The target is a putative Se/S carrier protein-like domain-containing protein from the Terrabacteria group, and the sequence shown may be just one domain of it.

Target sequence: MRAKRPTLVITFPTTTAALSWERQCMERKVPGRLIPVPVTITADCGLAWAMPLAERGRLSEMDGPYSALFEMEL

The binder is an antibody Fv, numbered sequentially along each chain.

Starting design: VH: QVQLVQSGAEVKKPGSSVKVSCKASGGSIRDYVISWVRQAPGQGLEWMGWIISYYEAANYAQKFQGRVIITADESSNTAYMELNSLKSEDTAVYYCAKEITSYLGRMLVIEPNALDIWGQGTMVTVSS VL: DIVLTQTPLSLPVSLGDQASISCRSSQSLLFNGVDNLLHWYLQKPGQSPKLLIYKASNRFSGVPDRFSGSGSGTDFTLKISRVEAEDLGVYFCSQNKYLNRATFGAGTKLELK

Backbone model:
Amino acid sequence: MRAKRPTLVITFPTTTAALSWERQCMERKVPGRLIPVPVTITADCGLAWAMPLAERGRLSEMDGPYSALFEMEL
Amino acid sequence: QVQLVQSGAEVKKPGSSVKVSCKASGGSIRDYVISWVRQAPGQGLEWMGWIISYYEAANYAQKFQGRVIITADESSNTAYMELNSLKSEDTAVYYCAKEITSYLGRMLVIEPNALDIWGQGTMVTVSS
Amino acid sequence: DIVLTQTPLSLPVSLGDQASISCRSSQSLLFNGVDNLLHWYLQKPGQSPKLLIYKASNRFSGVPDRFSGSGSGTDFTLKISRVEAEDLGVYFCSQNKYLNRATFGAGTKLELK
């Protein structure tokens, strides 16, 4: 199993918002992936975006609603 | 005690740009969500966007996307809002304000909350 | 965007009256099953807005207990049990259920008859 890494986790109001976010990241080559929302987080949508915390400066490249930002080790 | 102090009033011509500053004291701007909100004369409040410098990220209301740039300088503890391609309808008082800051243990948590501290406002007048 | 509709837009009162201001949201403001992300601000003439009530019902520090907020989902109310002269001004509701999509109501002017 992989060692845990500093991760930025973004939660969304809807599945549509999460999928739109993923599409934007793919288009702009922003590293990350959709994951199930971690059990320690409560969110309205069951999908979250996980990306390396070191890449957090890329947040402003995407557009669309998101609910919360968490720093965690995953 | 946190305070936000903004730069002084400005008079601008259409097509120009304005950059308003928002200096924090009593706390570090690094951890704050700083929003910019404007109010045209006799009108209501309109959210423009926000920044949090810890996440190296700014976000903009769709109406202002492409015209507004929000930045922060941690060394001077100051946030900035620059609005480009000014029109007469951009005449307004511009406020900076911070959201209530939240932590989970030592971790900064960015979840939505109210604007607890407001700057005094900066009047920007756009006229020929 | 989430639209907030305030009623009334103007509320004339006598000092000592009870006042009630409504804010209706085009979408539920319930966040994560727990918090209603609806906030109330007062803007006195010539001043910046000041926070009164956050998350529907929580009085902010230093706000007198004659102010109360209630409601959930889409319907919210701010009440002032006995209006004082210092309460005159414009009341705004605001939501930020999405971090990057905040909006404000049009405002309610509380003024003397």

The site on the target includes a strand running from Tyr66 to Glu73, a helix bearing Arg56 and Leu59, and loops around Pro13, Asp44 and Pro65. All structures and binding effects described here come from computation, not from experiment. Each design is compared with the parent sequence, meaning the best one so far.

## Light-chain F31L

If F31L is made in CDR-L1, would you expect a stronger or weaker binder?

Result: Weaker, by prediction. Light-chain Phe31 rests against target Ser67, and the leucine design has no reliable pose. A flat ring may cover this surface better than a branched side chain.

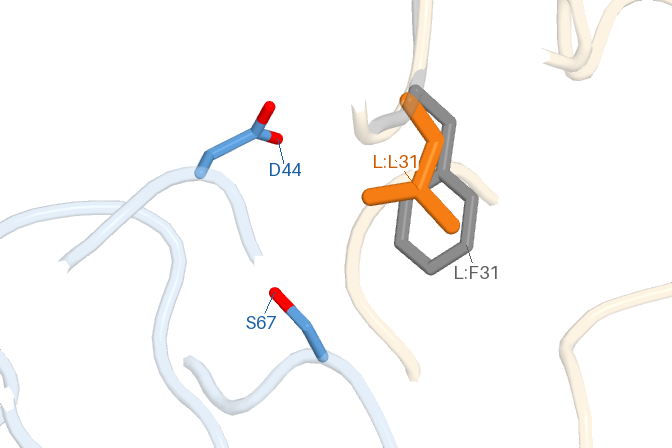
Light-chain F31L is overlaid on the parent pose near target Asp44 and Ser67, with the old side chain gray, the new one orange and target residues blue. Dashes in these pictures mark polar contacts in a single prediction; only those that persist from model to model count as bonds in the text.

## Heavy-chain Y54R

How would Y54R, in CDR-H2, change the interaction with the target?

Result: It is predicted to strengthen it. Heavy-chain Tyr54 touches and hydrogen-bonds to target Glu71, while its backbone bonds to target Arg56. Arginine trades these contacts for a salt bridge with Glu71. Pairing opposite charges apparently outweighs the losses, which include the salt bridge from heavy-chain Glu56 to target Arg56. Y54R enters the parent sequence.

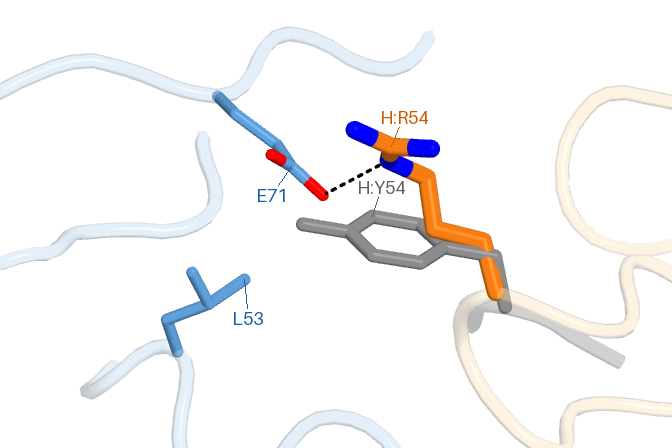
Heavy-chain Y54R is shown with target Leu53 and Glu71.

## Light-chain N100P

What impact does N100P, in CDR-L3, have on binding strength?

Result: Predicted strength increases greatly. Proline gives up the hydrogen bond from light-chain Asn100 to the backbone of target Gly64 but still lies against target Tyr66. Elsewhere, heavy-chain Asn59 gains hydrogen bonds to the backbone of target Leu59 and Met62. Proline restricts backbone motion, so it may hold the loop in a shape that seats both chains well. N100P is carried forward.

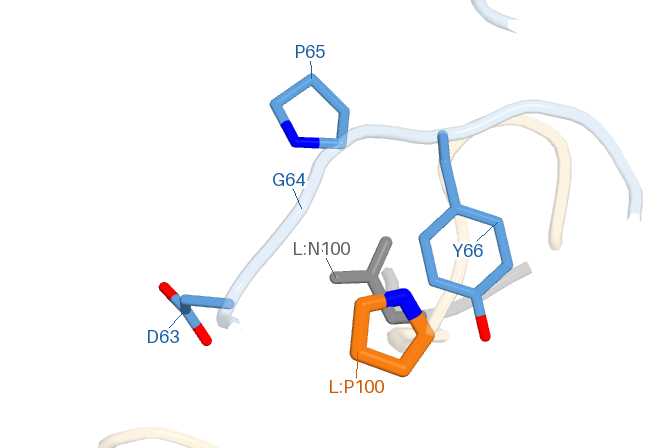
Light-chain N100P is shown with target Asp63, Gly64, Pro65 and Tyr66.

## Light-chain G33F and R101L

Relative to the parent sequence, is a design with G33F in CDR-L1 and R101L in CDR-L3 a tighter or looser binder?

Result: Far looser in the prediction. Light-chain Gly33 only grazes target Asp44, while light-chain Arg101 forms a salt bridge with target Asp63. The new design cannot be placed with confidence. Both replacements put hydrophobic groups near acidic residues, and either could be responsible.

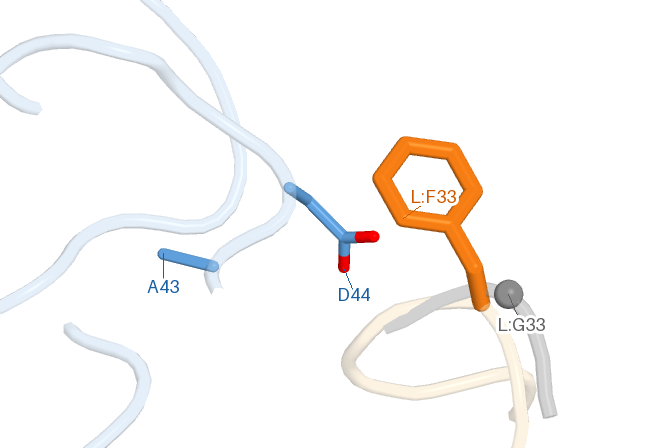
Light-chain G33F is overlaid on the parent pose near target Ala43 and Asp44.

## Light-chain Y98S

A colleague thinks that Y98S, in CDR-L3, gives poorer binding than the parent sequence. Do the predictions agree?

Result: Yes, predicted binding is much poorer. Light-chain Tyr98 lies against target Pro13 and Pro65, and with serine no dependable pose emerges. Aromatic rings stack well on prolines, and serine is probably too small to replace that contact.

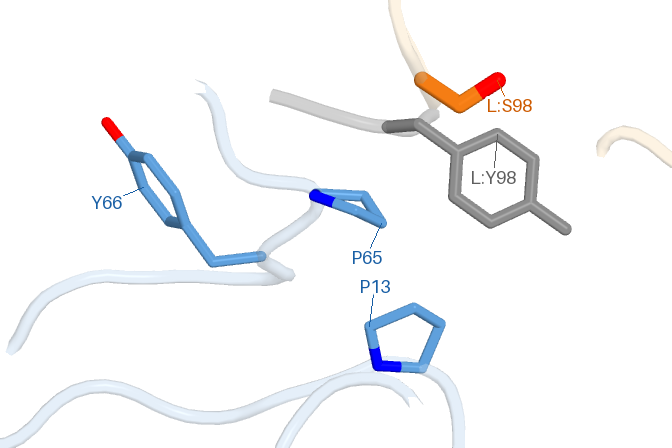
Light-chain Y98S is overlaid on the parent pose near target Pro13, Pro65 and Tyr66.

## Heavy-chain N59L and light-chain L99I

Should you worry about combining N59L in CDR-H2 with L99I in CDR-L3?

Result: Yes, binding is predicted to worsen sharply. Leucine cannot make the side-chain hydrogen bonds of heavy-chain Asn59 and merely brushes target Met62. Light-chain Leu99 packs against target Tyr66 and pairs with its backbone, whereas isoleucine sits against target Gly64 and Pro65. The salt bridge from light-chain Arg101 to target Asp63 also disappears. These lost polar contacts may explain the drop, but neither replacement is tested alone.

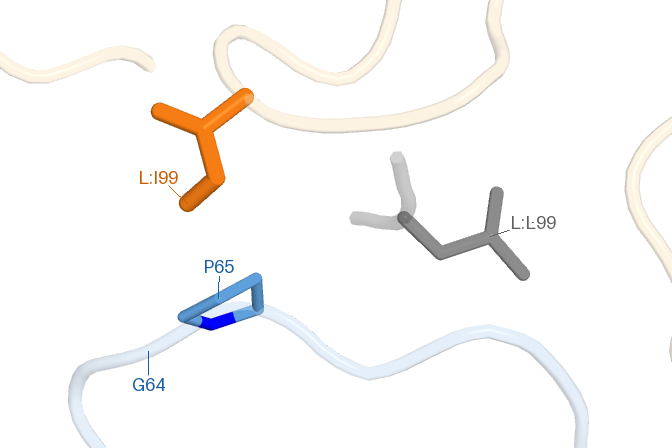
Light-chain L99I is shown near target Gly64 and Pro65, with the parent binder overlaid on the new pose.

## Heavy-chain E56Q

If E56Q is made in CDR-H2, would you call the design a stronger or weaker binder?

Result: Much weaker, as modelled. Heavy-chain Glu56 has no lasting target contact in the parent sequence, yet glutamine leaves the pose uncertain. Direct contacts do not explain this, though the negative charge might help offset nearby arginines.

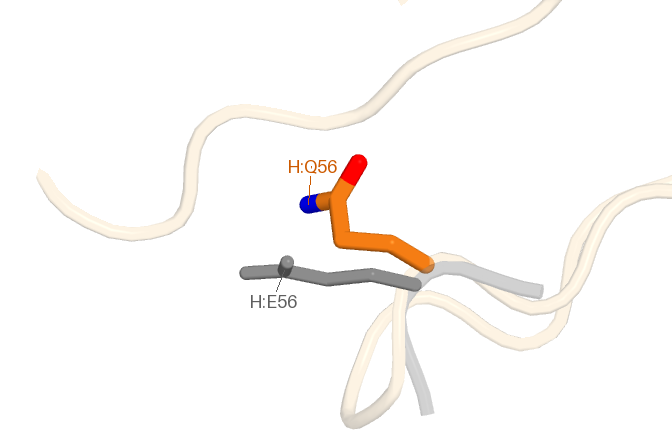
Heavy-chain E56Q is overlaid on the parent pose, with no target residue near enough to draw.

## Heavy-chain W50M and light-chain N32Y

How would W50M in CDR-H2, together with N32Y in CDR-L1, change the interaction?

Result: Predicted binding stays about the same. Tryptophan and methionine at heavy-chain position 50 both just skim target Tyr66. Tyrosine loses the hydrogen bonds from light-chain Asn32 to the backbone of target Thr42 and Asp44. It keeps the packing against target Thr42 and Ala43 and its own backbone bond to Asp44, which may be enough. Neither replacement is kept.

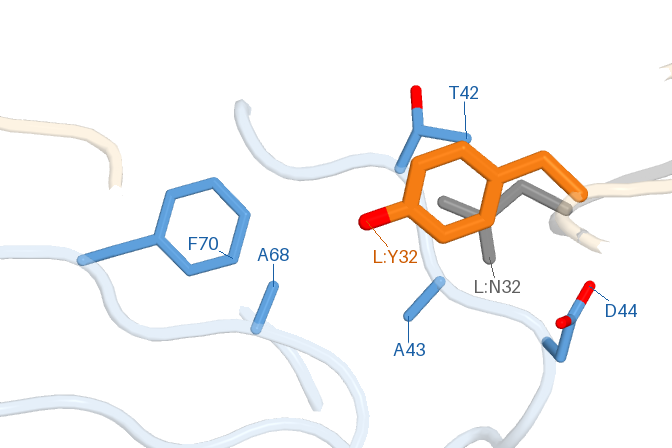
Light-chain N32Y is shown with target Thr42, Ala43, Asp44, Ala68 and Phe70.

## Light-chain P100L

What does P100L, in CDR-L3, do to binding strength?

Result: Computed strength falls steeply. Light-chain Pro100 rests on target Tyr66, but leucine meets target Pro65 instead. Heavy-chain Asn59 loses its hydrogen bonds, and heavy-chain Leu108 loses its backbone pairing with target Glu71. The salt bridge from heavy-chain Arg54 to Glu71, which has lapsed in the parent sequence, returns without making up the loss. This suggests that proline helps position the wider interface.

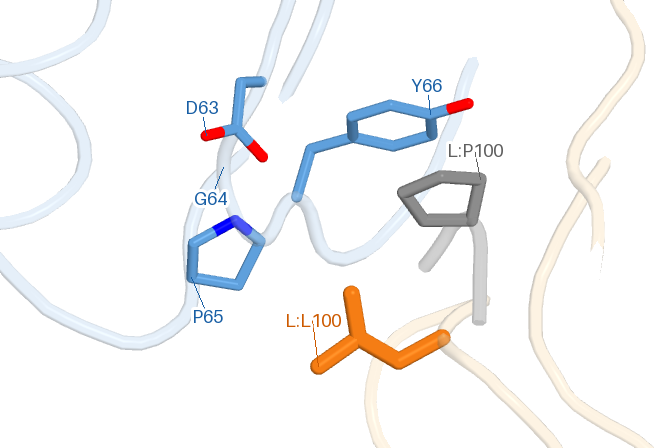
Light-chain P100L is shown with target Asp63, Gly64, Pro65 and Tyr66.

## Light-chain G33L

Compared with the parent sequence, does G33L in CDR-L1 make a tighter or looser binder?

Result: A much looser one is predicted. The faint contact of light-chain Gly33 with target Asp44 vanishes, leucine finds no consistent partner, and the pose moves. A hydrophobic side chain may be unwelcome beside this acidic loop.

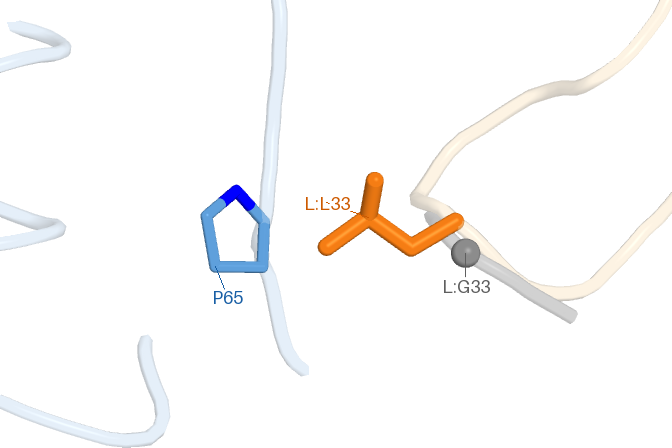
Light-chain G33L is shown near target Pro65, with the parent binder overlaid on the new pose.

## Light-chain F31Y

Is it true, as a colleague suggests, that F31Y in CDR-L1 binds more poorly than the parent sequence?

Result: Yes, far more poorly by prediction. Light-chain Phe31 contacts target Ser67, and adding a single hydroxyl leaves no trustworthy pose. Since leucine also falls short, the position seems to need a ring but may lack room or a partner for a polar tip.

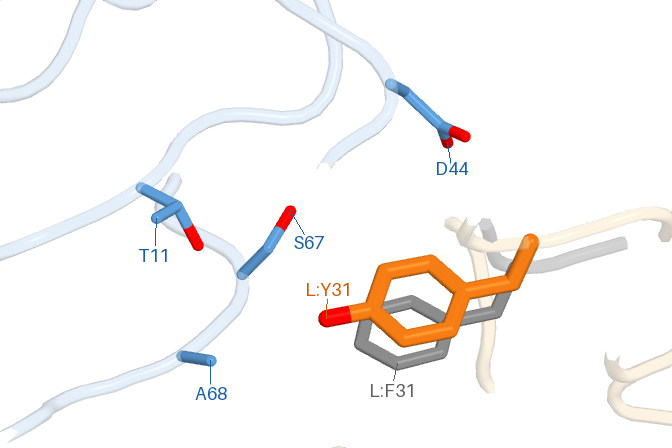
Light-chain F31Y is shown with target Thr11, Asp44, Ser67 and Ala68.

## Light-chain P100I

Is there reason to fear that P100I, in CDR-L3, will harm binding?

Result: Yes, a large loss is predicted. Isoleucine gives up proline's contact with target Tyr66 and makes no stable one of its own. As with leucine, heavy-chain Asn59 and Leu108 lose hydrogen bonds to the target backbone. Proline now outperforms asparagine and two hydrophobic residues, which points to its shape and rigidity.

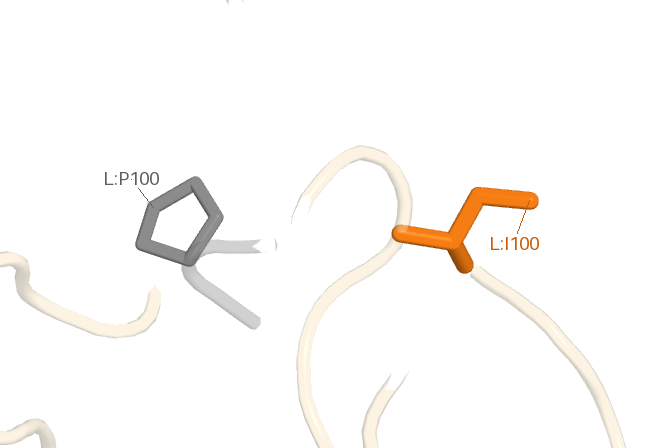
Light-chain P100I is shown with the parent binder overlaid on the new pose and no target residue near enough to draw.

## Light-chain Y98L

If Y98L is made in CDR-L3, do you expect stronger or weaker binding?

Result: Far weaker binding is predicted. Light-chain Tyr98 spans target Pro13 and Pro65, while leucine, like serine, yields no convincing pose. Hydrophobicity alone seems insufficient, and the broad ring probably matters.

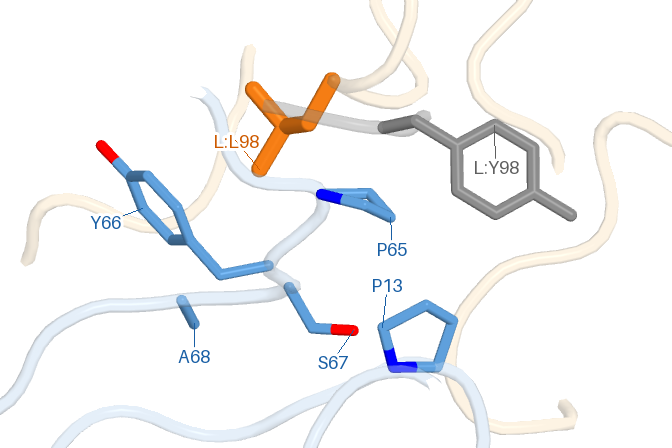
Light-chain Y98L is overlaid on the parent pose near target Pro13, Pro65, Tyr66, Ser67 and Ala68.

## Heavy-chain Y55H

How would Y55H, in CDR-H2, affect the interaction?

Result: It is expected to weaken it greatly. Heavy-chain Tyr55 nestles among target Leu8, Arg56, Leu59 and Glu71, and hydrogen-bonds to Glu71. The histidine design has no well-defined pose. Its shorter, more polar side chain probably cannot both cover the leucines and reach the glutamate.

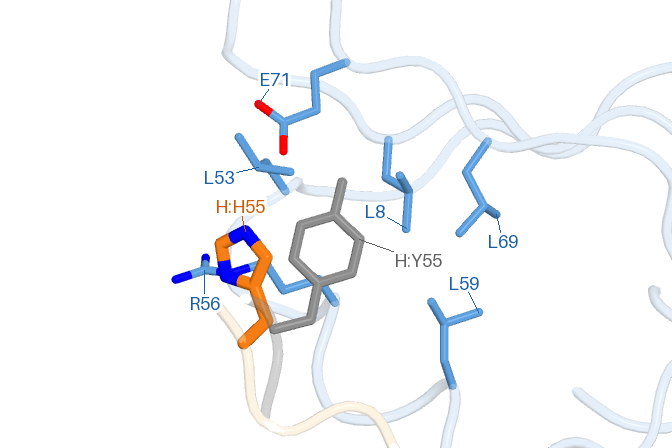
Heavy-chain Y55H is overlaid on the parent pose near target Leu8, Leu53, Arg56, Leu59, Leu69 and Glu71.

## Heavy-chain E99L and E111T

What is the impact of E99L and E111T, both in CDR-H3, on binding strength?

Result: Predicted strength increases, although neither new side chain does much directly. Heavy-chain position 99 has no persistent target contact before or after, and Thr111 touches target Ala68 more lightly than Glu111 does. The gains lie in CDR-H2, where Arg54 regains its salt bridge with target Glu71, Tyr55 reaches target Leu69, and Ala57 meets target Ser60. Removing two negative charges may suit this acidic site, but the effects cannot be separated. Both replacements join the parent sequence.

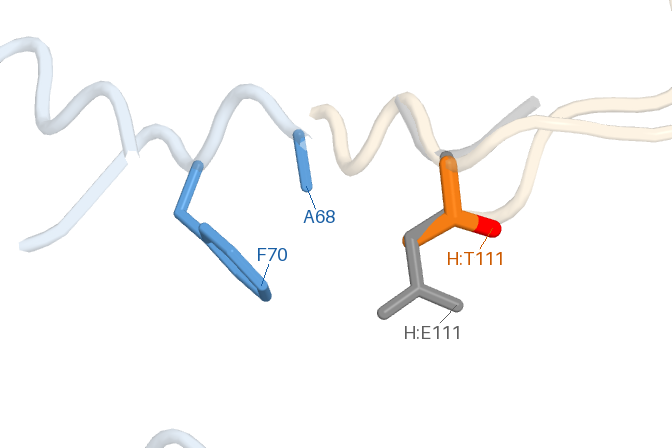
Heavy-chain E111T is shown with target Ala68 and Phe70.

## Light-chain G33K

Relative to the parent sequence, is the design with G33K in CDR-L1 a tighter or looser binder?

Result: Neither, as predicted affinity is comparable. Lysine loses glycine's slight contact with target Asp44 without forming a steady new one, and light-chain Asn32 no longer rests on target Ala43. Size alone therefore seems not to explain the G33L result, and a flexible, charged side chain may simply stay in solvent. Gly33 is retained.

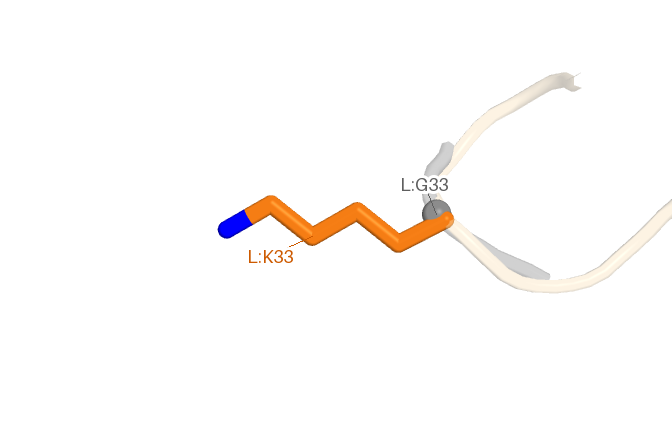
Light-chain G33K is shown with no target residue near enough to draw.

## What this target wants

The best design carries heavy-chain Y54R, E99L and E111T with light-chain N100P. It has a confidently modelled interface and is predicted to bind far better than the start.

Final design: VH: QVQLVQSGAEVKKPGSSVKVSCKASGGSIRDYVISWVRQAPGQGLEWMGWIISRYEAANYAQKFQGRVIITADESSNTAYMELNSLKSEDTAVYYCAKLITSYLGRMLVITPNALDIWGQGTMVTVSS VL: DIVLTQTPLSLPVSLGDQASISCRSSQSLLFNGVDNLLHWYLQKPGQSPKLLIYKASNRFSGVPDRFSGSGSGTDFTLKISRVEAEDLGVYFCSQNKYLPRATFGAGTKLELK

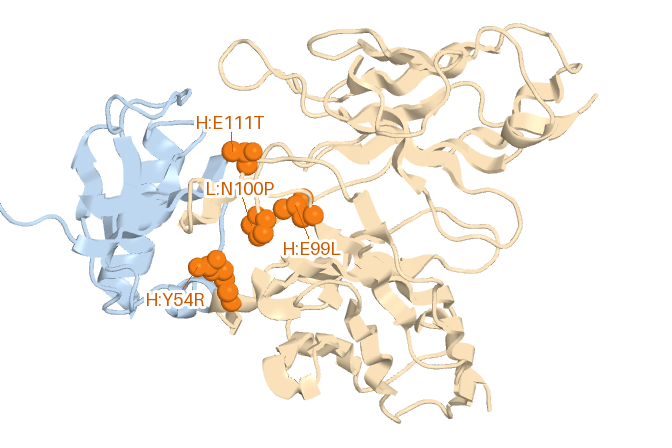
The whole final complex shows the target in pale blue, the binder in pale orange and the changed side chains as orange spheres.

The predictions favor a binder that pairs with the backbone of the target strand, as light-chain Leu99 does with Tyr66, heavy-chain Ile110 with Leu69, and heavy-chain Leu108 with Glu71. Around this core they favor specific rings: heavy-chain Tyr55 among the target leucines, light-chain Tyr98 against the two target prolines, and light-chain Phe31 on target Ser67. Proline at light-chain position 100 gives the largest predicted gain.

The favored design meets target Glu71 with heavy-chain Arg54 and target Asp63 with light-chain Arg101, while heavy-chain Asn59 hydrogen-bonds to the target backbone. The last two are only replaced alongside other residues, so their individual importance is less certain.

The predictions argue against shrinking the three aromatic side chains, adding a hydroxyl to light-chain Phe31, replacing light-chain Pro100, or putting a large hydrophobic residue at light-chain position 33. They also argue against removing acidic residues indiscriminately: losing heavy-chain Glu99 and Glu111 together helps, but heavy-chain Glu56 is best kept even without a steady target contact.